A nanobody against a Beijerinckia response regulator

The target was a response regulator transcription factor from Beijerinckia sp. L45, possibly a single domain of it.

Target sequence: MVSVVLVEDDKAVREALRFSLAIEGFDILAYDSAEAFLRDDHALLSQCLVVDQQMPGMTGIDLVAALRKRECLIPSILITTWPRQALRMRAFQAGCRAILEKPLKGNVLSDCIHAAIREARSRPA

Starting nanobody, numbered sequentially along the chain: QVQLQESGGGLVQAGGSLRLSCAASGSTSSIPEPGWYRQAPGKLRELVAAIEEDGDPEYADSVKGRFTISRDNAKNTVYLQMNSLKAEDTAVYYCNAQIKYGGVWLAYWGQGTQVTVSS

All structures and outcomes here were computed by structure prediction, and none was measured in an assay.

The first variant combined E58→S in CDR2 with G102→R in CDR3, and the modelled interface was essentially unchanged. E58 had only grazed target M89, and serine made no steady contact. Position 102 brushed target V108 as either glycine or arginine. Both sites seemed peripheral, and the starting design remained the template, the best design so far.

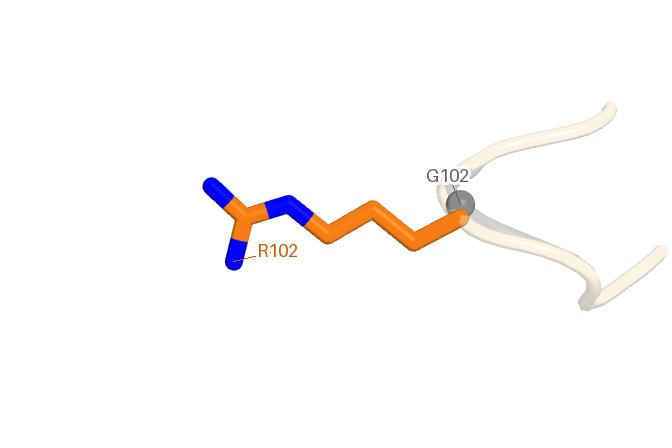
G102→R, with no target residue near enough to draw; close-ups show old side chains in gray, new ones in orange and target residues in blue. These views use one predicted model apiece and draw its polar contacts as dashes; the text counts only contacts that most of the models share.

With G103→Y and W105→E in CDR3, the modelled interface deteriorated sharply. In the template, the backbones of G103 and W105 hydrogen-bonded to those of E101 and I99 on a target strand, and the tryptophan ring lay against target P83 and R88. The variant could not be placed with confidence. Trading that ring for a small, charged group was a plausible cause, though the tyrosine may have contributed.

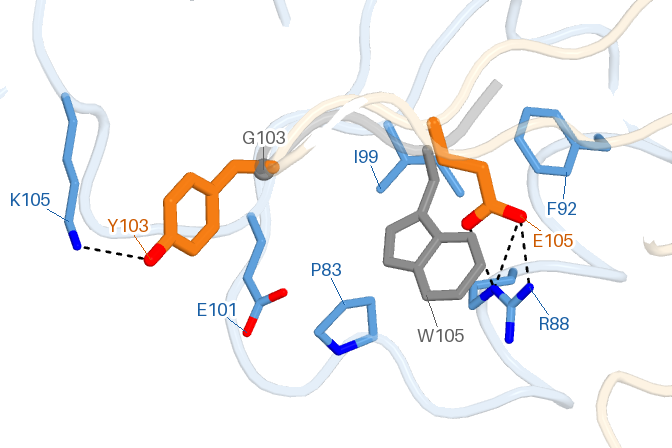
W105→E and G103→Y, with target P83, R88, I99 and E101.

K100→R, also in CDR3, left the modelled interface about level. Arginine preserved the lysine's salt bridge to target E101, so either positive side chain appeared to serve. Added contacts from binder V104 and W105 brought no clear benefit, and the template was retained.

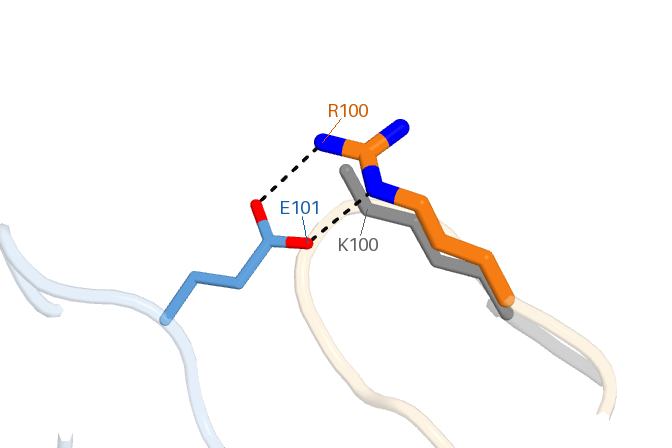
K100→R, with target E101.

The CDR3 pair Q98→E and A107→G improved the modelled interface. Glutamate turned a hydrogen bond with target R88 into a salt bridge while still resting on target F92, in the same helix. Glycine gave up the alanine's contact with F92, but its backbone formed a hydrogen bond to R97 in a target loop. Charge pairing, a closer backbone approach or both could have been responsible. This variant became the template.

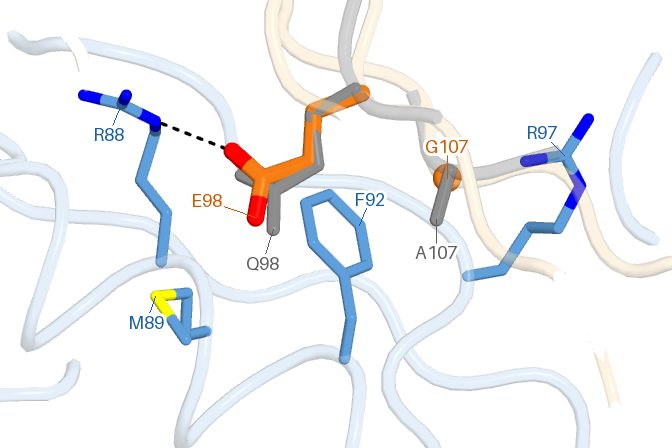
Q98→E and A107→G, with target R88, F92 and R97.

When CDR3 received L106→Y and Y108→F, the modelled interface deteriorated. Tyrosine lay against target A98 as leucine had, and position 108 still only skimmed target R97. However, binder G103 lost its backbone bond to target E101, and binder W105 left target F92. The bulkier residue at 106 may have shifted the loop along the strand.

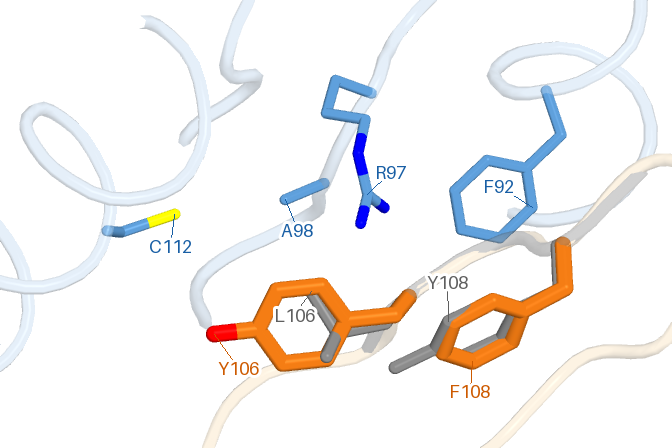
L106→Y and Y108→F, with target F92, R97 and A98.

G107→N with Y108→Q caused a large deterioration of the modelled interface, and no reliable binding arrangement emerged. Binder Y108 had made little contact, whereas the G107 backbone had bonded to target R97. Suspicion therefore fell on the loss of glycine, without proof.

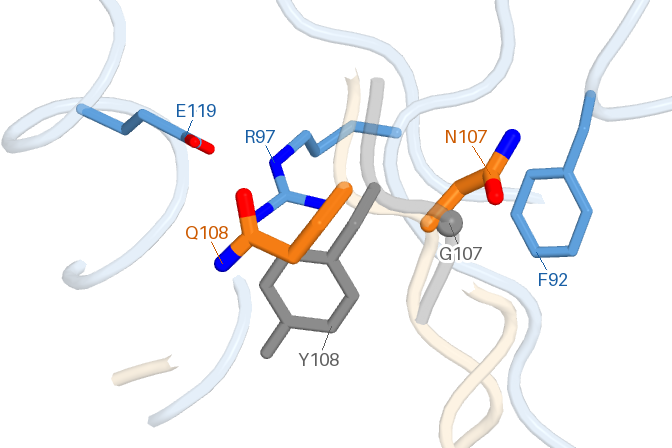
G107→N and Y108→Q, with target F92, R97 and E119.

The modelled interface deteriorated with N96→W and L106→Y in CDR3. Tryptophan reached target M89 and F92, where asparagine had scarcely met F92, and tyrosine kept the contact with target A98. Yet binder L47 left M89, binder E53 lost its backbone bond to target Q85, and binder G103 again lost its bond to target E101. That last loss accompanied both L106→Y variants, which pointed to the tyrosine.

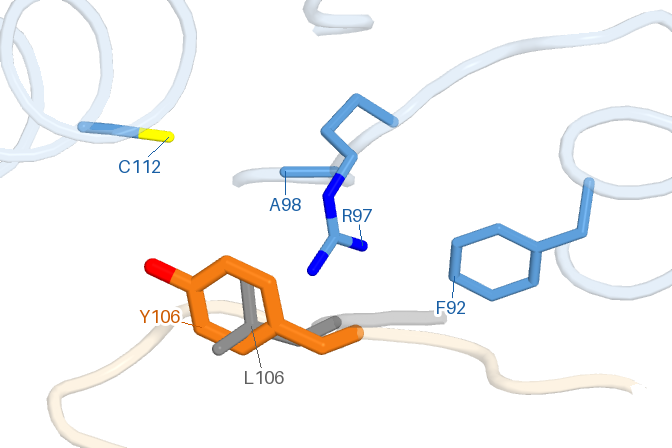
L106→Y, with target F92, R97 and A98.

E98→L and G107→W together made the modelled interface deteriorate severely, leaving the nanobody's position uncertain. Leucine could not form the glutamate's salt bridge to target R88, and tryptophan put a large ring where the binder backbone had approached target R97. Either might have sufficed.

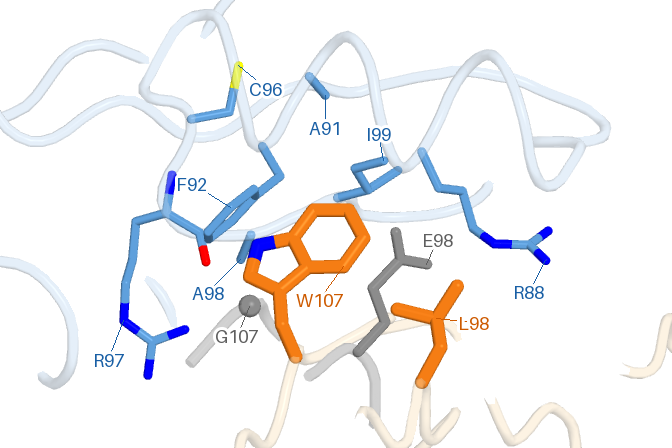
G107→W and E98→L, with target R88, F92 and R97.

A steep deterioration of the modelled interface followed I51→M in CDR2 and Y108→R in CDR3. Position 51 went from a faint contact with target Q85 to a backbone hydrogen bond. The arginine formed a salt bridge with target E119, but it also brought positive charge close to target R97. Binder G107 lost its bond to R97, and binder W105 left target F92. Repulsion beside R97 probably outweighed the new ion pair.

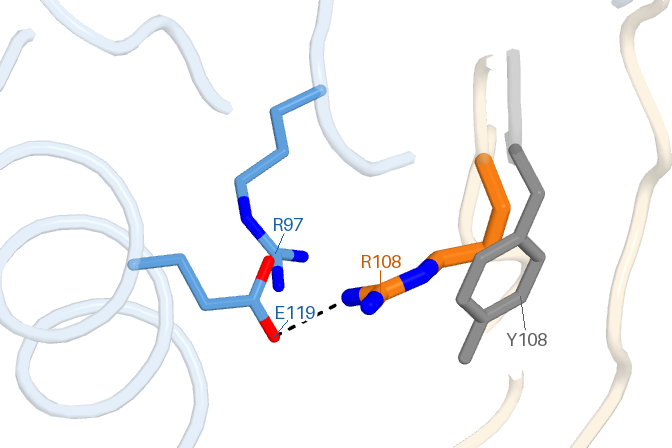
Y108→R, with target R97 and E119.

With E53→I in CDR2 and W105→Y in CDR3, the modelled interface deteriorated. E53 had contacted target Q85 and formed a salt bridge with target R88, while isoleucine held no lasting contact. Tyrosine preserved the packing on target P83 and R88 and the backbone bond to target I99, exchanging side-chain contact with F92 for I99. The more evident loss was at position 53.

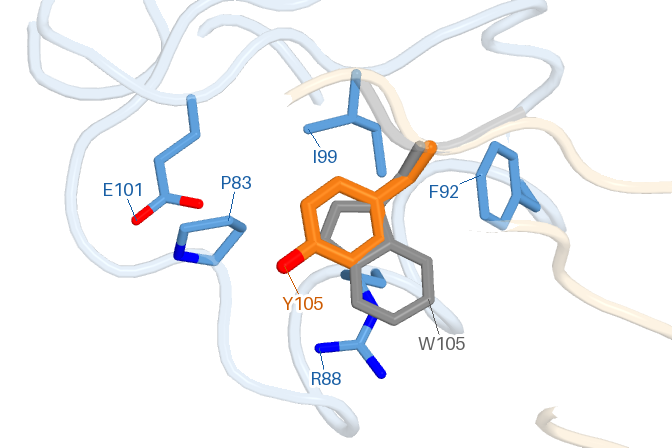
W105→Y, with target P83, R88, F92 and I99.

N96→D and L106→V produced a marked deterioration of the modelled interface. Aspartate lost the asparagine's slight contact with target F92, a nonpolar neighbor ill suited to a charge. Valine, shorter than leucine, only brushed target A98, F92 and R97. Binder E53 also lost its backbone bond to target Q85. Both mutations plausibly loosened the fit.

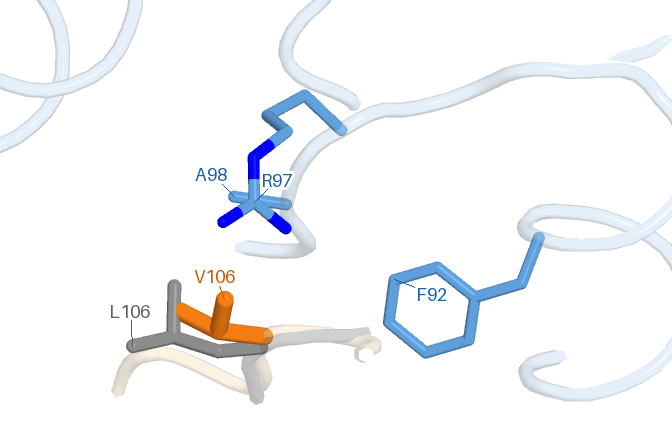
L106→V, with target F92, R97 and A98.

Combining E33→L in CDR1 with W105→Y improved the modelled interface. Leucine gave up a salt bridge to target R88 and only lightly touched R88 and Q85. Tyrosine again lay against target P83, R88 and I99, and binder E98 gained packing on R88. The contacts did not readily explain the gain, but the result suggested that E53→I had been the liability in the earlier pairing. Both mutations entered the template.

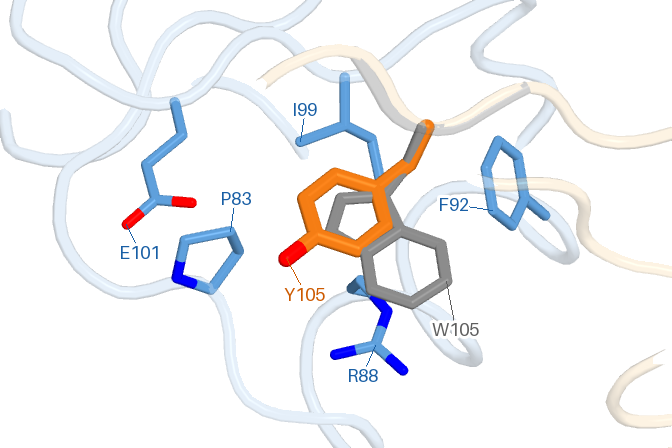
W105→Y, with target P83, R88, F92 and I99.

The modelled interface improved with N96→L alone. Leucine settled against target F92, which asparagine had only grazed. In CDR1, L33 now met target M89 and F92, and P34 met target Q85. Binder L47 left M89, and binder E53 lost its bonds to target Q85 and R88, so those were dispensable in this setting. A medium-sized nonpolar side chain appeared to suit the greasy face of the helix, and this variant became the template.

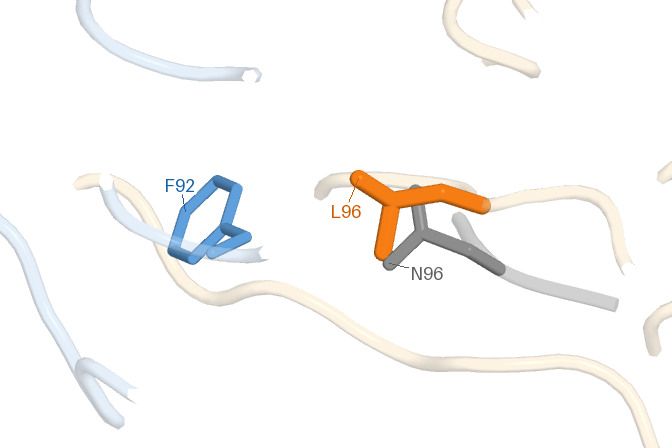
N96→L, with target F92.

Y105→F and G107→N made the modelled interface deteriorate greatly. Phenylalanine reproduced the tyrosine's contacts. Asparagine kept the backbone bond to target R97, touched target F92 and hydrogen-bonded to the backbone of target C96 and R97. Binder E53 regained its salt bridge, but binder L33 and P34 lost their packing on the helix. A side chain at 107 may have tilted the nanobody, although the missing hydroxyl at 105 was not tested separately.

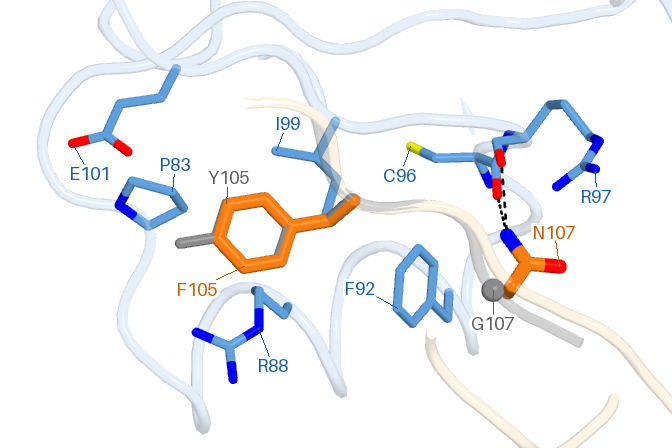
Y105→F and G107→N, with target P83, R88, F92, C96, R97 and I99.

For L106→M and G107→P, the result was a deterioration of the modelled interface. Methionine maintained contact with target A98. Proline, which has no backbone NH to donate, lay against target F92 and lost the bond to target R97. Binder L47 and E53 regained polar contacts, while L33 and P34 again left the helix, a pattern consistent with a need for glycine at 107.

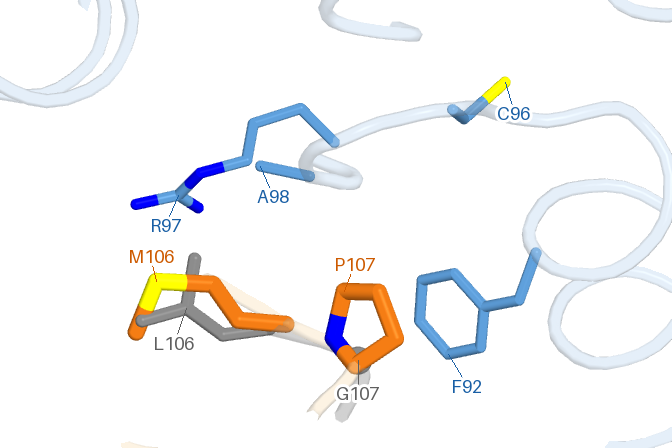
L106→M and G107→P, with target F92, R97 and A98.

G103→S made no appreciable difference to the modelled interface. The backbone bond to target E101 survived, suggesting room for a small side chain, and binder Y108 lost a hydrogen bond to target R97 at no evident cost. The template kept its glycine.

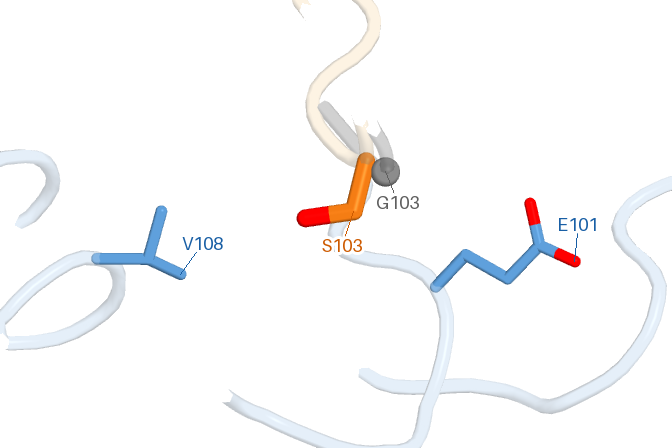
G103→S, with target E101 and V108.

The modelled interface deteriorated drastically with Y105→M and G107→E, and the prediction gave no dependable placement. The variant lacked both the ring that had lain on target P83, R88 and I99 and the glycine beside target R97. Their separate effects could not be distinguished.

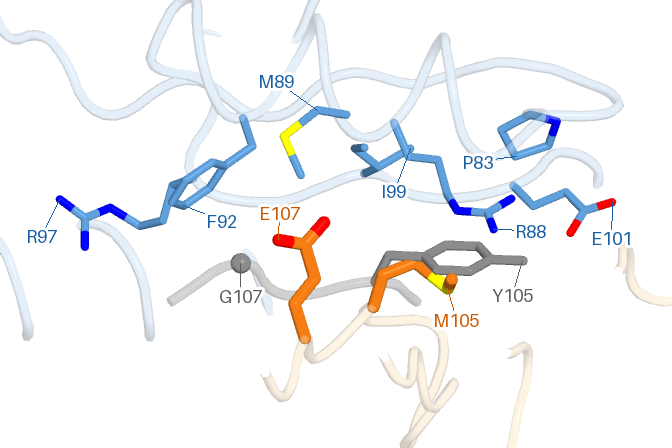
Y105→M and G107→E, with target P83, R88, R97 and I99.

P32→I in CDR1 and E52→D in CDR2 improved the modelled interface. Isoleucine lightly touched target Q85 and R88, where proline had made no steady contact, and position 52 still only brushed Q85. The larger changes lay elsewhere. Binder P34 and framework Y37 packed against target M89, and Y37 hydrogen-bonded to its backbone, while binder L33 left M89 and F92 and binder E53 lost a bond to the target Q85 backbone. The mutations seemed to act indirectly, reseating the nanobody on the helix, and both were kept.

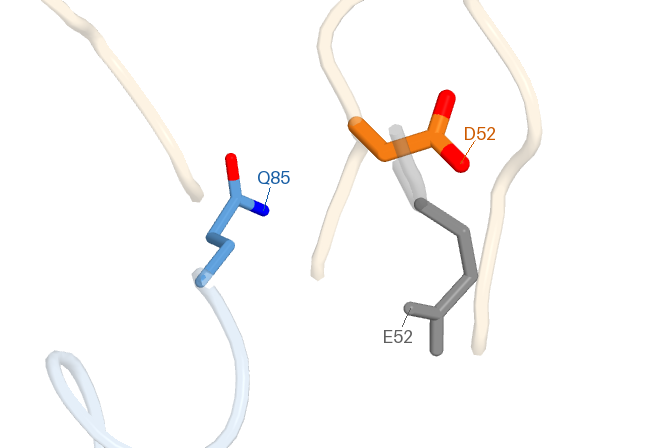
E52→D, with target Q85 and the previous binder laid onto the new pose.

This variant was the best overall, carrying P32→I, E33→L, E52→D, N96→L, Q98→E, W105→Y and A107→G. Its modelled interface was confidently predicted and greatly improved over the start.

Final sequence: QVQLQESGGGLVQAGGSLRLSCAASGSTSSIILPGWYRQAPGKLRELVAAIDEDGDPEYADSVKGRFTISRDNAKNTVYLQMNSLKAEDTAVYYCLAEIKYGGVYLGYWGQGTQVTVSS

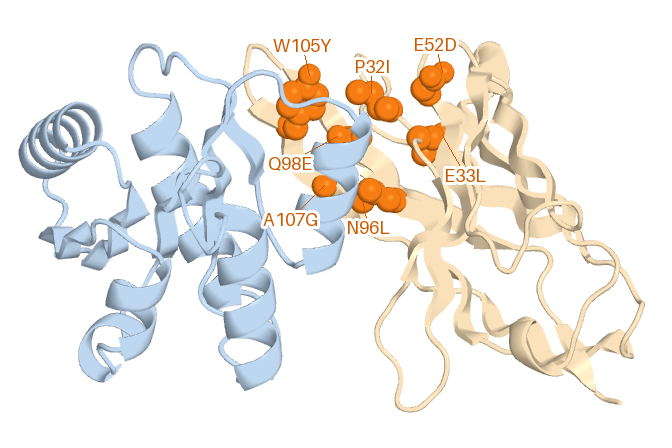
The final complex, with the target in pale blue, the binder in pale orange and side chains that differ from the start as orange spheres.

The predictions favored a binder that engaged both a helix and a strand of this target. On the helix, target M89 and F92 suited nonpolar partners, above all leucine at binder position 96, supported by P34, Y37, A50 and W109. Target R88 was well matched by glutamate at 98, while its salt bridges to positions 33 and 53 proved expendable. Along the strand, the predictions favored backbone hydrogen bonds from a small residue at 103 and an aromatic residue at 105, with V104 against target L100 and leucine at 106 against target A98. Glycine at 107 was the preferred neighbor for target R97.

The predictions disfavored replacing that glycine, losing the ring at 105, putting tyrosine or valine at 106, putting isoleucine at 53, and bringing positive charge to 108 beside target R97. These warnings came from paired mutations and were therefore less certain than the benefit of leucine at 96, the only improvement traced to a single change.